Nanobody variants against ribosomal protein L18

The surface this nanobody covers is made of strands, their neighbouring loops and a short stretch of helix, with a mixture of hydrophobic and polar side chains. It belongs to 50S ribosomal protein L18 from Hyphomicrobiaceae, and the sequence here may be just one domain of that protein.

Target: MNDPGFPMADTHTSATERLREITVNGRATRTTAATLAGLVVEQGFAEGRVATAVNGDFVAERARAAARLRDGDNVEILSVRQGG

Starting binder: EVQLVESGGGLVKPGGSLRLSCAASGFTISTYVTAWFRQAPGKEREFVSAIFVNGSTYYADSVKGRFTISRDNAKNSLYLQMNSLRAEDTAVYYCARMGPGRRGLPGDAYDYWGQGTLVTVSS

Backbone model:
């Protein structure tokens, strides 16, 4: 089935830039971001100045890079900084 | 047009309670992230609490357990129930609506603010 000597995950050719259909703050959004961290930047937020949740579960900044997005995810992004 | 109007501020003793209201017009409150901020004399405006579109709530550590944000979609209004008030809670309290943000414009998340309502916690 799989050979153990083949480092497929390490090749770093962008293997998967698939389009996902999610909601962000109640609005339908199509994104190629694979993770919540990527989505936060894509949507124009400063990573250190937001609180985020996926499907009602809060995701801390340090965990956003590991939080994978899936079709149908409900993402909420809240700025905790007043605007100017 | 979009308006946010706070009310319910006043003078209250330490340990007391106060309920702030924010009447929204020109938009449907349940379709935007909305929040409370406050500004004490001589300090920068600081985040207090927010309610997400899906109804989940988030609080600054300094108010967690004492303050409760809620909204009433039928009245198109946001509320802040403040319990166990302390002198350091003295501030002008503002409600705000988070802008859409999806255009890739950086930075400022809140596009409409109320005029503020003063809360004074004093013996």
């Amino acid at each position: 089935m799989n050979d153990p000597g083949f480092p497929m995950a390490d090749t770093h050719t962008s293997a998967t830039e698939r389009l996902r259909e999610i909601t962000v703050n109640g609005r339908a959004t199509r994104t190629t971001a694979a993770t919540l961290a990527g989505l936060v930047v894509e949507q124009g937020f400063a990573e250190g100045r937001v609180a985020t949740a996926v499907n009602g579960d809060f995701v801390a900044e340090r965990a956003r890079a590991a939080a994978r997005l899936r079709d149908g995810d409900n993402v909420e992004i809240l700025s905790v900084r007043q605007g100017g | 047009e979009v308006q946010l109007v706070e009310s319910g501020g006043g003078l209250v003793k330490p340990g007391g309670s106060l309920r702030l209201s924010c009447a929204a017009s020109g938009f449907t409150i349940s379709t935007y992230v909305t929040a409370w901020f406050r500004q004490a004399p001589g300090k920068e405006r600081e985040f207090v609490s927010a309610i997400f579109v899906n109804g989940s709530t988030y609080y600054a550590d300094s108010v967690k357990g004492r303050f409760t944000i809620s909204r009433d979609n039928a009245k198109n209004s946001l509320y802040l129930q403040m319990n166990s008030l302390r002198a350091e809670d003295t501030a002008v309290y503002y409600c705000a609506r988070m802008g859409p943000g999806r255009r890739g414009l950086p930075g400022d998340a809140y596009d409409y603010w109320g005029q503020g309502t003063l809360v004074t916690v004093s013996s």

Every structure and binding effect below is computed, not measured. Residues are numbered sequentially along each chain, not by an antibody scheme. Each mutant is made from and compared with the current lead, initially the starting binder, and all changes are in the binder.

Mutant 1. Framework residue A50 rests against target L78, while M98 in CDR3 contacts target F45, L78 and S79. Is the binder improved by A50M with M98W? Prediction: It appears not; binding worsens greatly. No reliable pose emerges, so the new contacts are unknown. The larger side chains may crowd the target strand, but this pair cannot show which change is responsible.

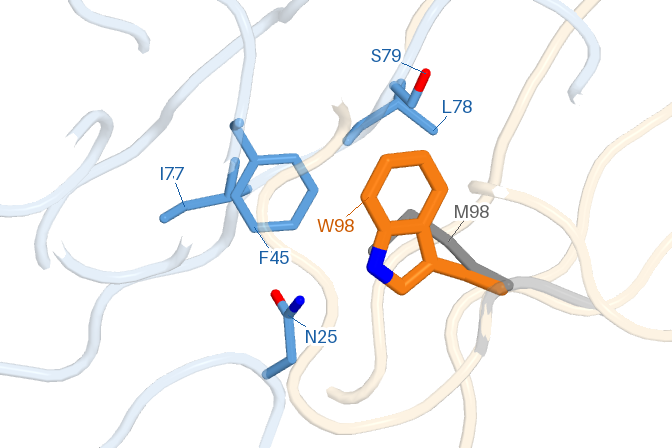
M98W overlaid on the earlier pose, with the old side chain gray, the new one orange, and target N25, F45, I77, L78 and S79 blue. Here and below, any dashes link polar atoms that lie close in one sampled model; some don't hold up in repeat predictions, and the text doesn't count them.

Mutant 2. Y110 in CDR3 lies against target S79 and hydrogen-bonds to its backbone. Is Y110F affinity-enhancing, affinity-reducing or affinity-neutral? Prediction: Affinity-reducing. The binder cannot be placed with confidence. Phenylalanine keeps the ring and lacks only the hydroxyl, which suggests that the hydrogen bond matters.

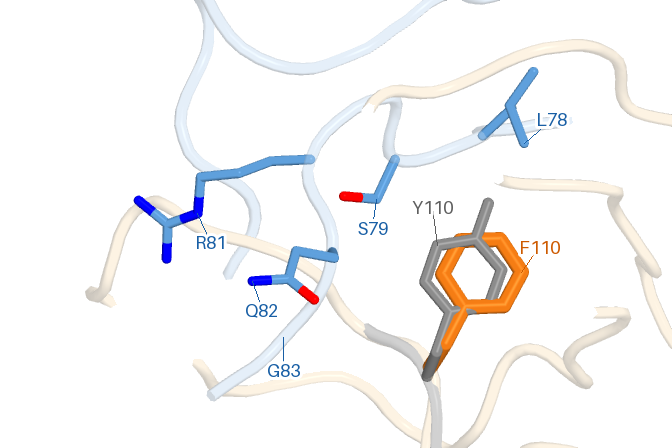
Y110F overlaid on the earlier pose, near target S79, R81 and Q82.

Mutant 3. Y58 in CDR2 covers target A51, F58, L78 and V80, while P106 in CDR3 grazes target G44. Does Y58E with P106W compromise binding? Prediction: Yes, severely. There is no dependable pose to inspect. A carboxylate would suit that hydrophobic patch poorly, though replacing the proline could also disturb CDR3.

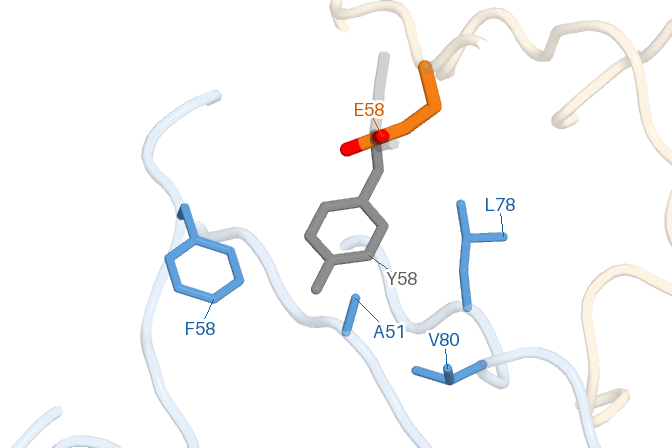
Y58E with target A51, F58, L78 and V80.

Mutant 4. N54 in CDR2 touches target E76 and makes a backbone hydrogen bond to it. How does N54S alter the interaction? Prediction: It is greatly enhanced, and this mutant becomes the current lead. Serine keeps the backbone bond and adds a side-chain hydrogen bond to target E76. Its short reach probably puts the hydroxyl at a good distance from the carboxylate.

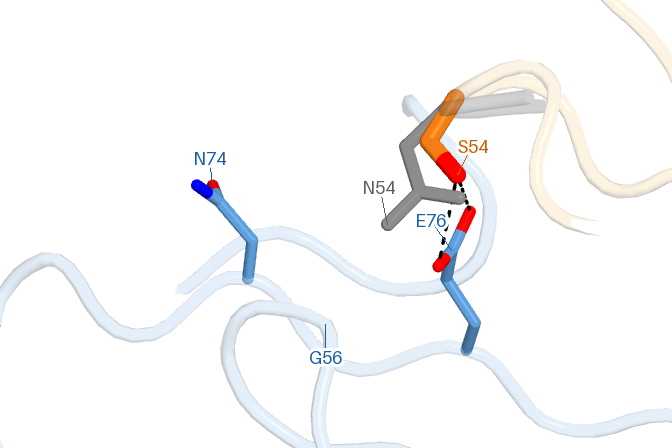
N54S with target G56, N74 and E76.

Mutant 5. V53 in CDR2 sits against target loop residues N25 and G26. Does V53L give tighter, looser or the same binding? Prediction: Looser. Leucine touches target N25 and makes a backbone hydrogen bond to target E76, but leaves target G26, and binder V33 loses contact with target N25. The longer side chain may fit awkwardly among its present neighbours.

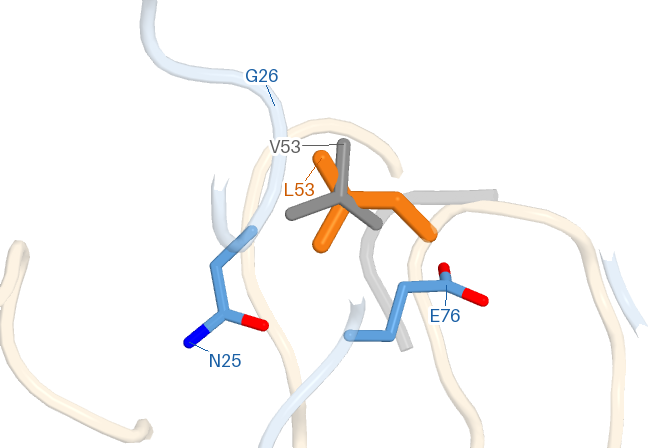
V53L with target N25, G26 and E76.

Mutant 6. The current lead still has V53 against target N25 and G26. Does binding get worse or better with V53A? Prediction: Much worse, most likely. Alanine hardly reaches target N25, and binder Y32 loses its hydrogen bond and packing with target R27. A methyl group seems too small to support this edge of the interface.

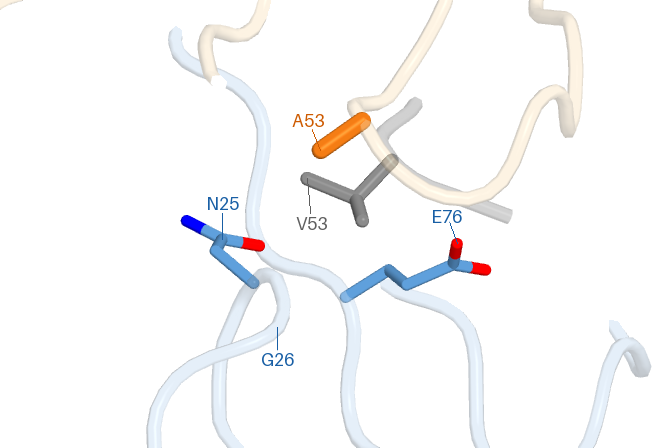
V53A with target N25, G26 and E76.

Mutant 7. T31 in CDR1 only brushes target N25 and R27. Is the binder improved by T31W? Prediction: It appears not; binding worsens. Tryptophan makes the same marginal contacts, so these do not explain the loss.

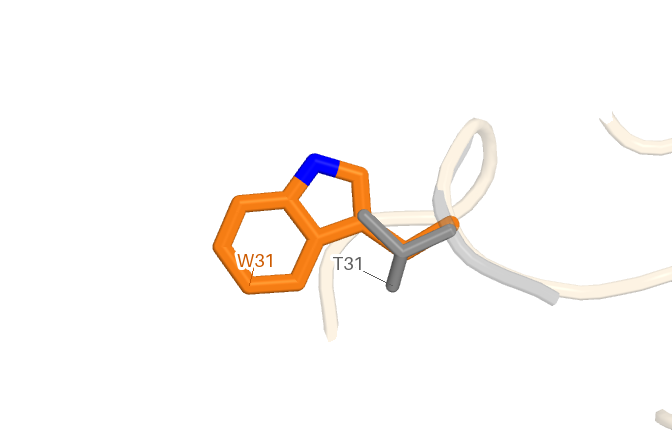
T31W, with no target residue close enough to draw.

Mutant 8. F52 in CDR2 presses against target F58, E76 and L78. Is F52K affinity-enhancing, affinity-reducing or affinity-neutral? Prediction: Strongly affinity-reducing. No trustworthy pose is found. Lysine could in principle pair with target E76, but a flexible, charged chain is probably a poor substitute for a ring against the hydrophobic residues beside it.

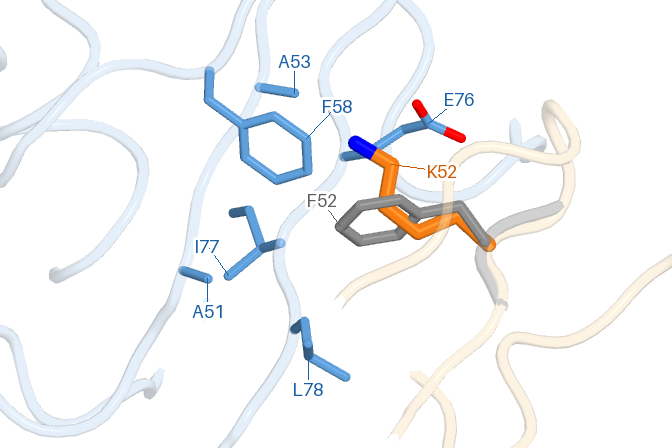
F52K overlaid on the earlier pose, near target F58, E76 and L78.

Mutant 9. Framework residue A50 meets target L78. Does A50M on its own compromise binding? Prediction: Yes, severely. The binder's placement is uncertain, but the space against target L78 seems too tight for methionine. This change could account for the first mutant's result, leaving the effect of M98W unknown.

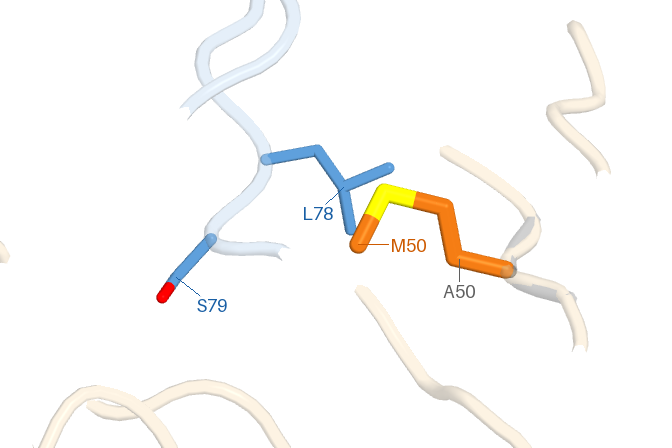
A50M overlaid on the earlier pose, near target L78 and S79.

Mutant 10. T31 in CDR1 remains at the fringe of target N25 and R27. How does T31Q alter the interaction? Prediction: It leaves it essentially unaltered, and threonine stays. Glutamine also just skims those residues. This peripheral position apparently accepts a flexible polar side chain more readily than a bulky aromatic one.

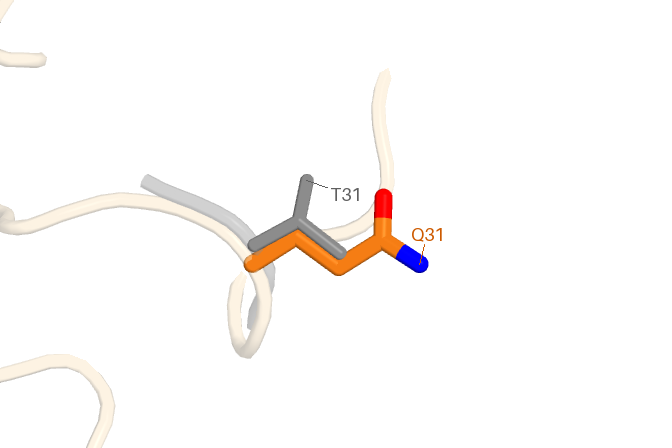
T31Q, with no target residue close enough to draw.

Mutant 11. V33 in CDR1 contacts target N25. Does V33I give tighter, looser or the same binding? Prediction: Tighter, so V33I joins N54S in the current lead. Isoleucine keeps that contact, and binder F52 now also reaches target A53. The extra carbon may fill space while preserving valine's branching next to the backbone.

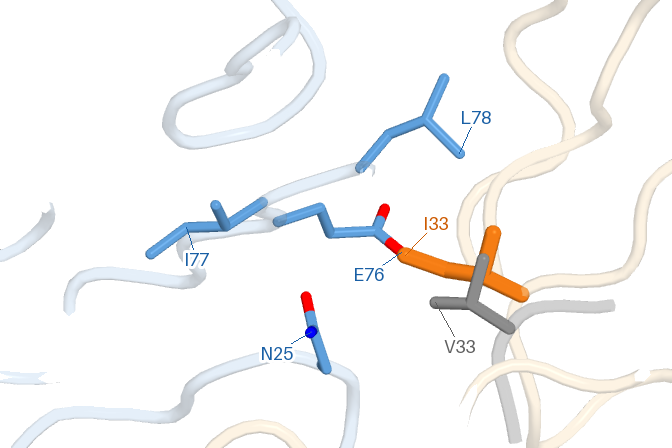
V33I with target N25, E76, I77 and L78.

Mutant 12. I33 in CDR1 now lies against target N25. Does binding get worse or better with I33L? Prediction: Much worse, most likely. Leucine meets target L78 instead, and binder Y58 loses contact with target V80. Since leucine and isoleucine are isomers, shape is the likely cause: valine and isoleucine branch at the beta carbon, leucine farther out.

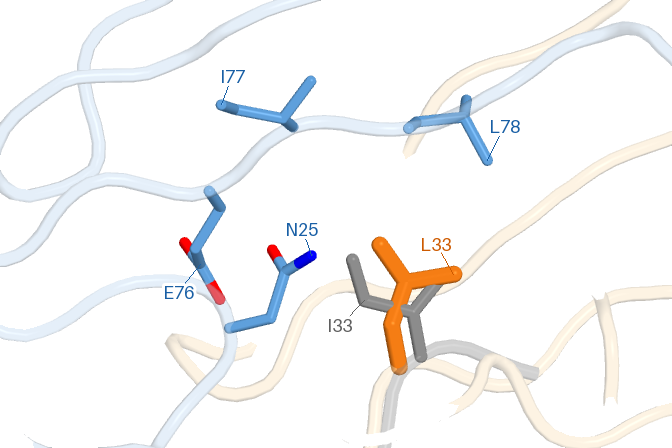
I33L with target N25, E76, I77 and L78.

Mutant 13. R103 in CDR3 makes glancing contact with Q43 on the target helix. Is the binder improved by R103F? Prediction: It appears not; little changes, and arginine stays. Phenylalanine engages target Q43 just as lightly, suggesting that neither the charge nor the ring contributes much.

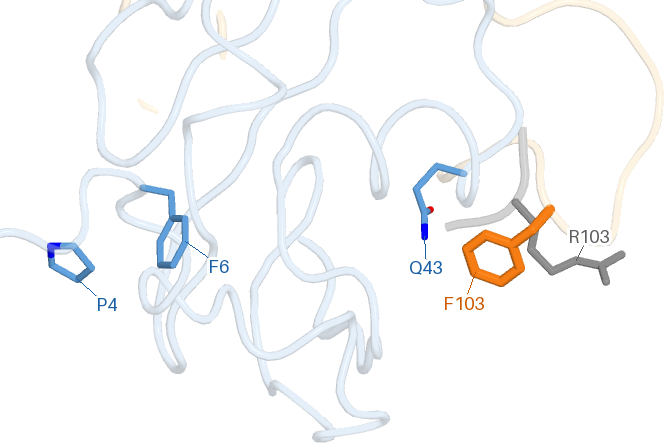
R103F with target P4, F6 and Q43.

Mutant 14. I33 in CDR1 touches target N25, while A109 in CDR3 grazes target S79 and Q82. Is I33Y with A109D affinity-enhancing, affinity-reducing or affinity-neutral? Prediction: Strongly affinity-reducing. Tyrosine hydrogen-bonds to target N25 and E76 and lies against both and target L78. Aspartate forms a salt bridge with target R81, and binder F52 gains target A51 and T52, but binder T31 and Y32 lose their hydrogen bonds to target R27. Crowding or the cost of burying polar groups may outweigh the gains, though neither change can be singled out.

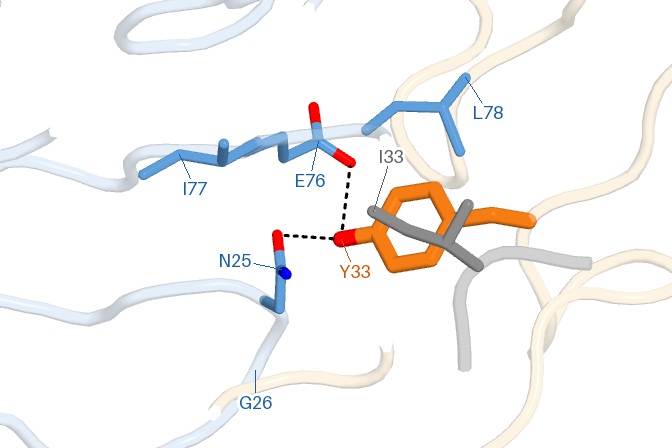
I33Y with target N25, G26, E76, I77 and L78.

Mutant 15. F52 in CDR2 nestles among target A53, F58, E76 and L78. Does F52Y compromise binding? Prediction: Yes, severely. The pose shifts, and tyrosine hydrogen-bonds to the backbone of target A51, keeping target E76 and L78 but losing target A53 and F58. Accommodating the hydroxyl seems to cost valuable hydrophobic packing.

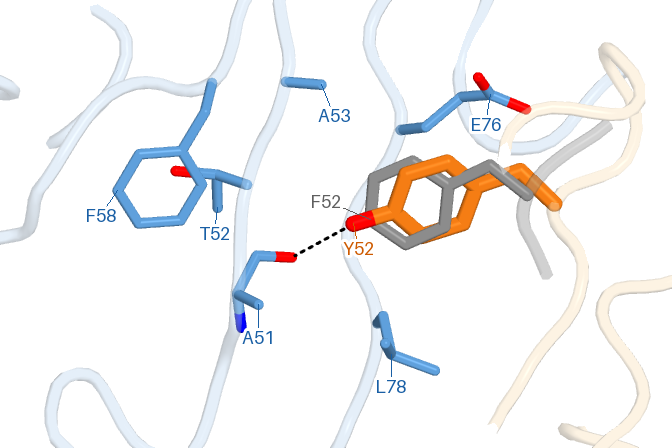
F52Y with target A51, A53, F58, E76 and L78.

Mutant 16. Y110 in CDR3 bonds to the backbone of target S79 and rests on target S79 and Q82. How does Y110Q alter the interaction? Prediction: It is greatly diminished. No reliable pose results. Glutamine can form hydrogen bonds, but presumably lacks the reach and flat packing surface of tyrosine.

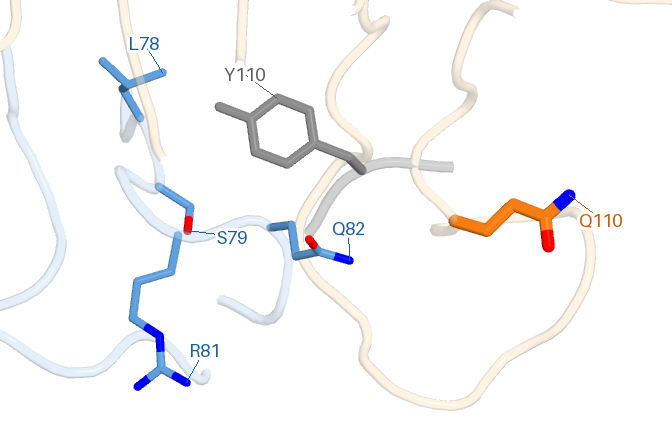
Y110Q overlaid on the earlier pose, near target S79 and Q82.

Mutant 17. Y32 in CDR1 touches and hydrogen-bonds to target R27, while Y110 in CDR3 holds target S79 and Q82. Does Y32E with Y110H give tighter, looser or the same binding? Prediction: Much looser. The new contacts cannot be assigned with confidence. Histidine may fall short of the target backbone, which would fit the other results at position 110, but Y32E may contribute too.

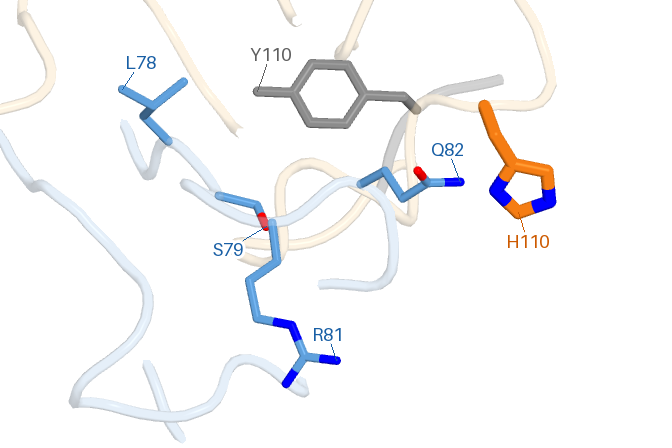
Y110H overlaid on the earlier pose, near target S79 and Q82.

Mutant 18. In the current lead, V53 in CDR2 makes a backbone hydrogen bond to target E76, and G101 in CDR3 scarcely meets target Q43. Does binding get worse or better with V53L plus G101S? Prediction: Better, most likely, and both changes enter the current lead. Leucine keeps the backbone bond and lies against target N25 and E76, while serine hydrogen-bonds to target Q43. Binder S56 and A109 gain hydrogen bonds to the backbones of target G56 and Q82, respectively, while binder T31 and Y32 lose theirs to target R27. V53L alone is unfavorable in mutant 5, so the gain may come from G101S, from leucine fitting better alongside binder I33, or from the combination.

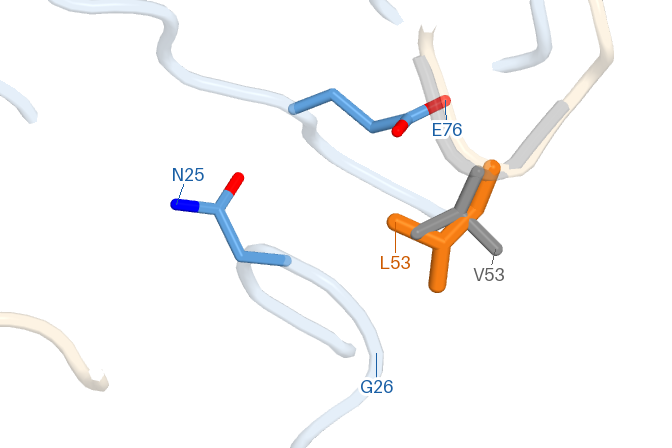
V53L with target N25, G26 and E76.

Mutant 19. P100 in CDR3 leans on target R27. Is the binder improved by P100N? Prediction: It appears not; binding is about the same, and proline stays. Asparagine preserves the contact, so the proline ring seems dispensable here.

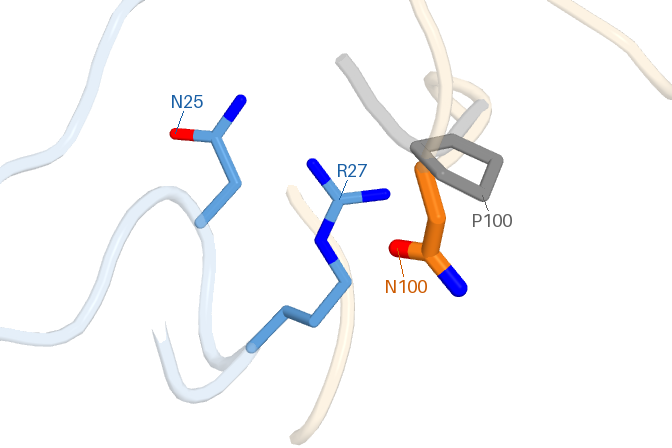
P100N with target N25 and R27.

The best design overall is mutant 18, which carries V33I, V53L, N54S and G101S. Its interface is confidently modelled, and it is predicted to bind far better than the starting binder.

Final binder: EVQLVESGGGLVKPGGSLRLSCAASGFTISTYITAWFRQAPGKEREFVSAIFLSGSTYYADSVKGRFTISRDNAKNSLYLQMNSLRAEDTAVYYCARMGPSRRGLPGDAYDYWGQGTLVTVSS

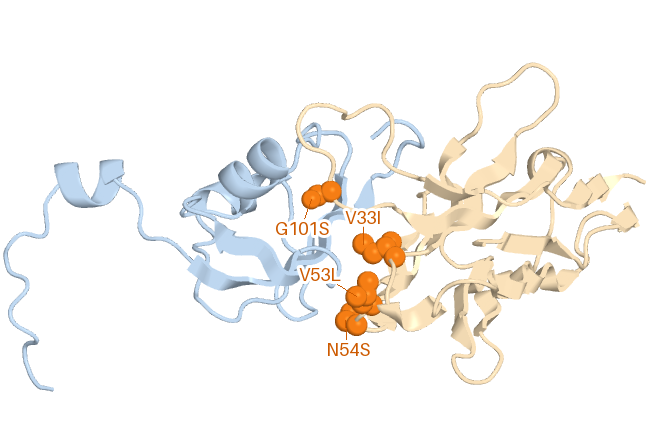
The whole final complex, with the target pale blue, the binder pale orange and the side chains that differ from the start as orange spheres.

The predictions favor a binder that covers the hydrophobic patch around target L78 and F58 and makes well-placed hydrogen bonds around it. On the binder, that means phenylalanine at 52, a small residue at 50 and a beta-branched one, preferably isoleucine, at 33. Binder F47, Y58 and M98 complete the modelled cover, and F37 and W113 meet target Q82, though none of these is tested alone.

Around the patch, the predictions favor serine at binder position 54 for target E76, and tyrosine at 110 for the backbone of target S79. Position 53 appears to need more bulk than alanine, with leucine favored only in the design that also has I33 and S101. Binder positions 31, 100 and 103 tolerate some variation without gain.

The changes to avoid, on these predictions, are added bulk at binder position 50, lysine or tyrosine at 52, leucine at 33, tryptophan at 31 and loss of the tyrosine at 110. A charge at 58 and tyrosine at 33 are also suspect, although each appears only alongside another change.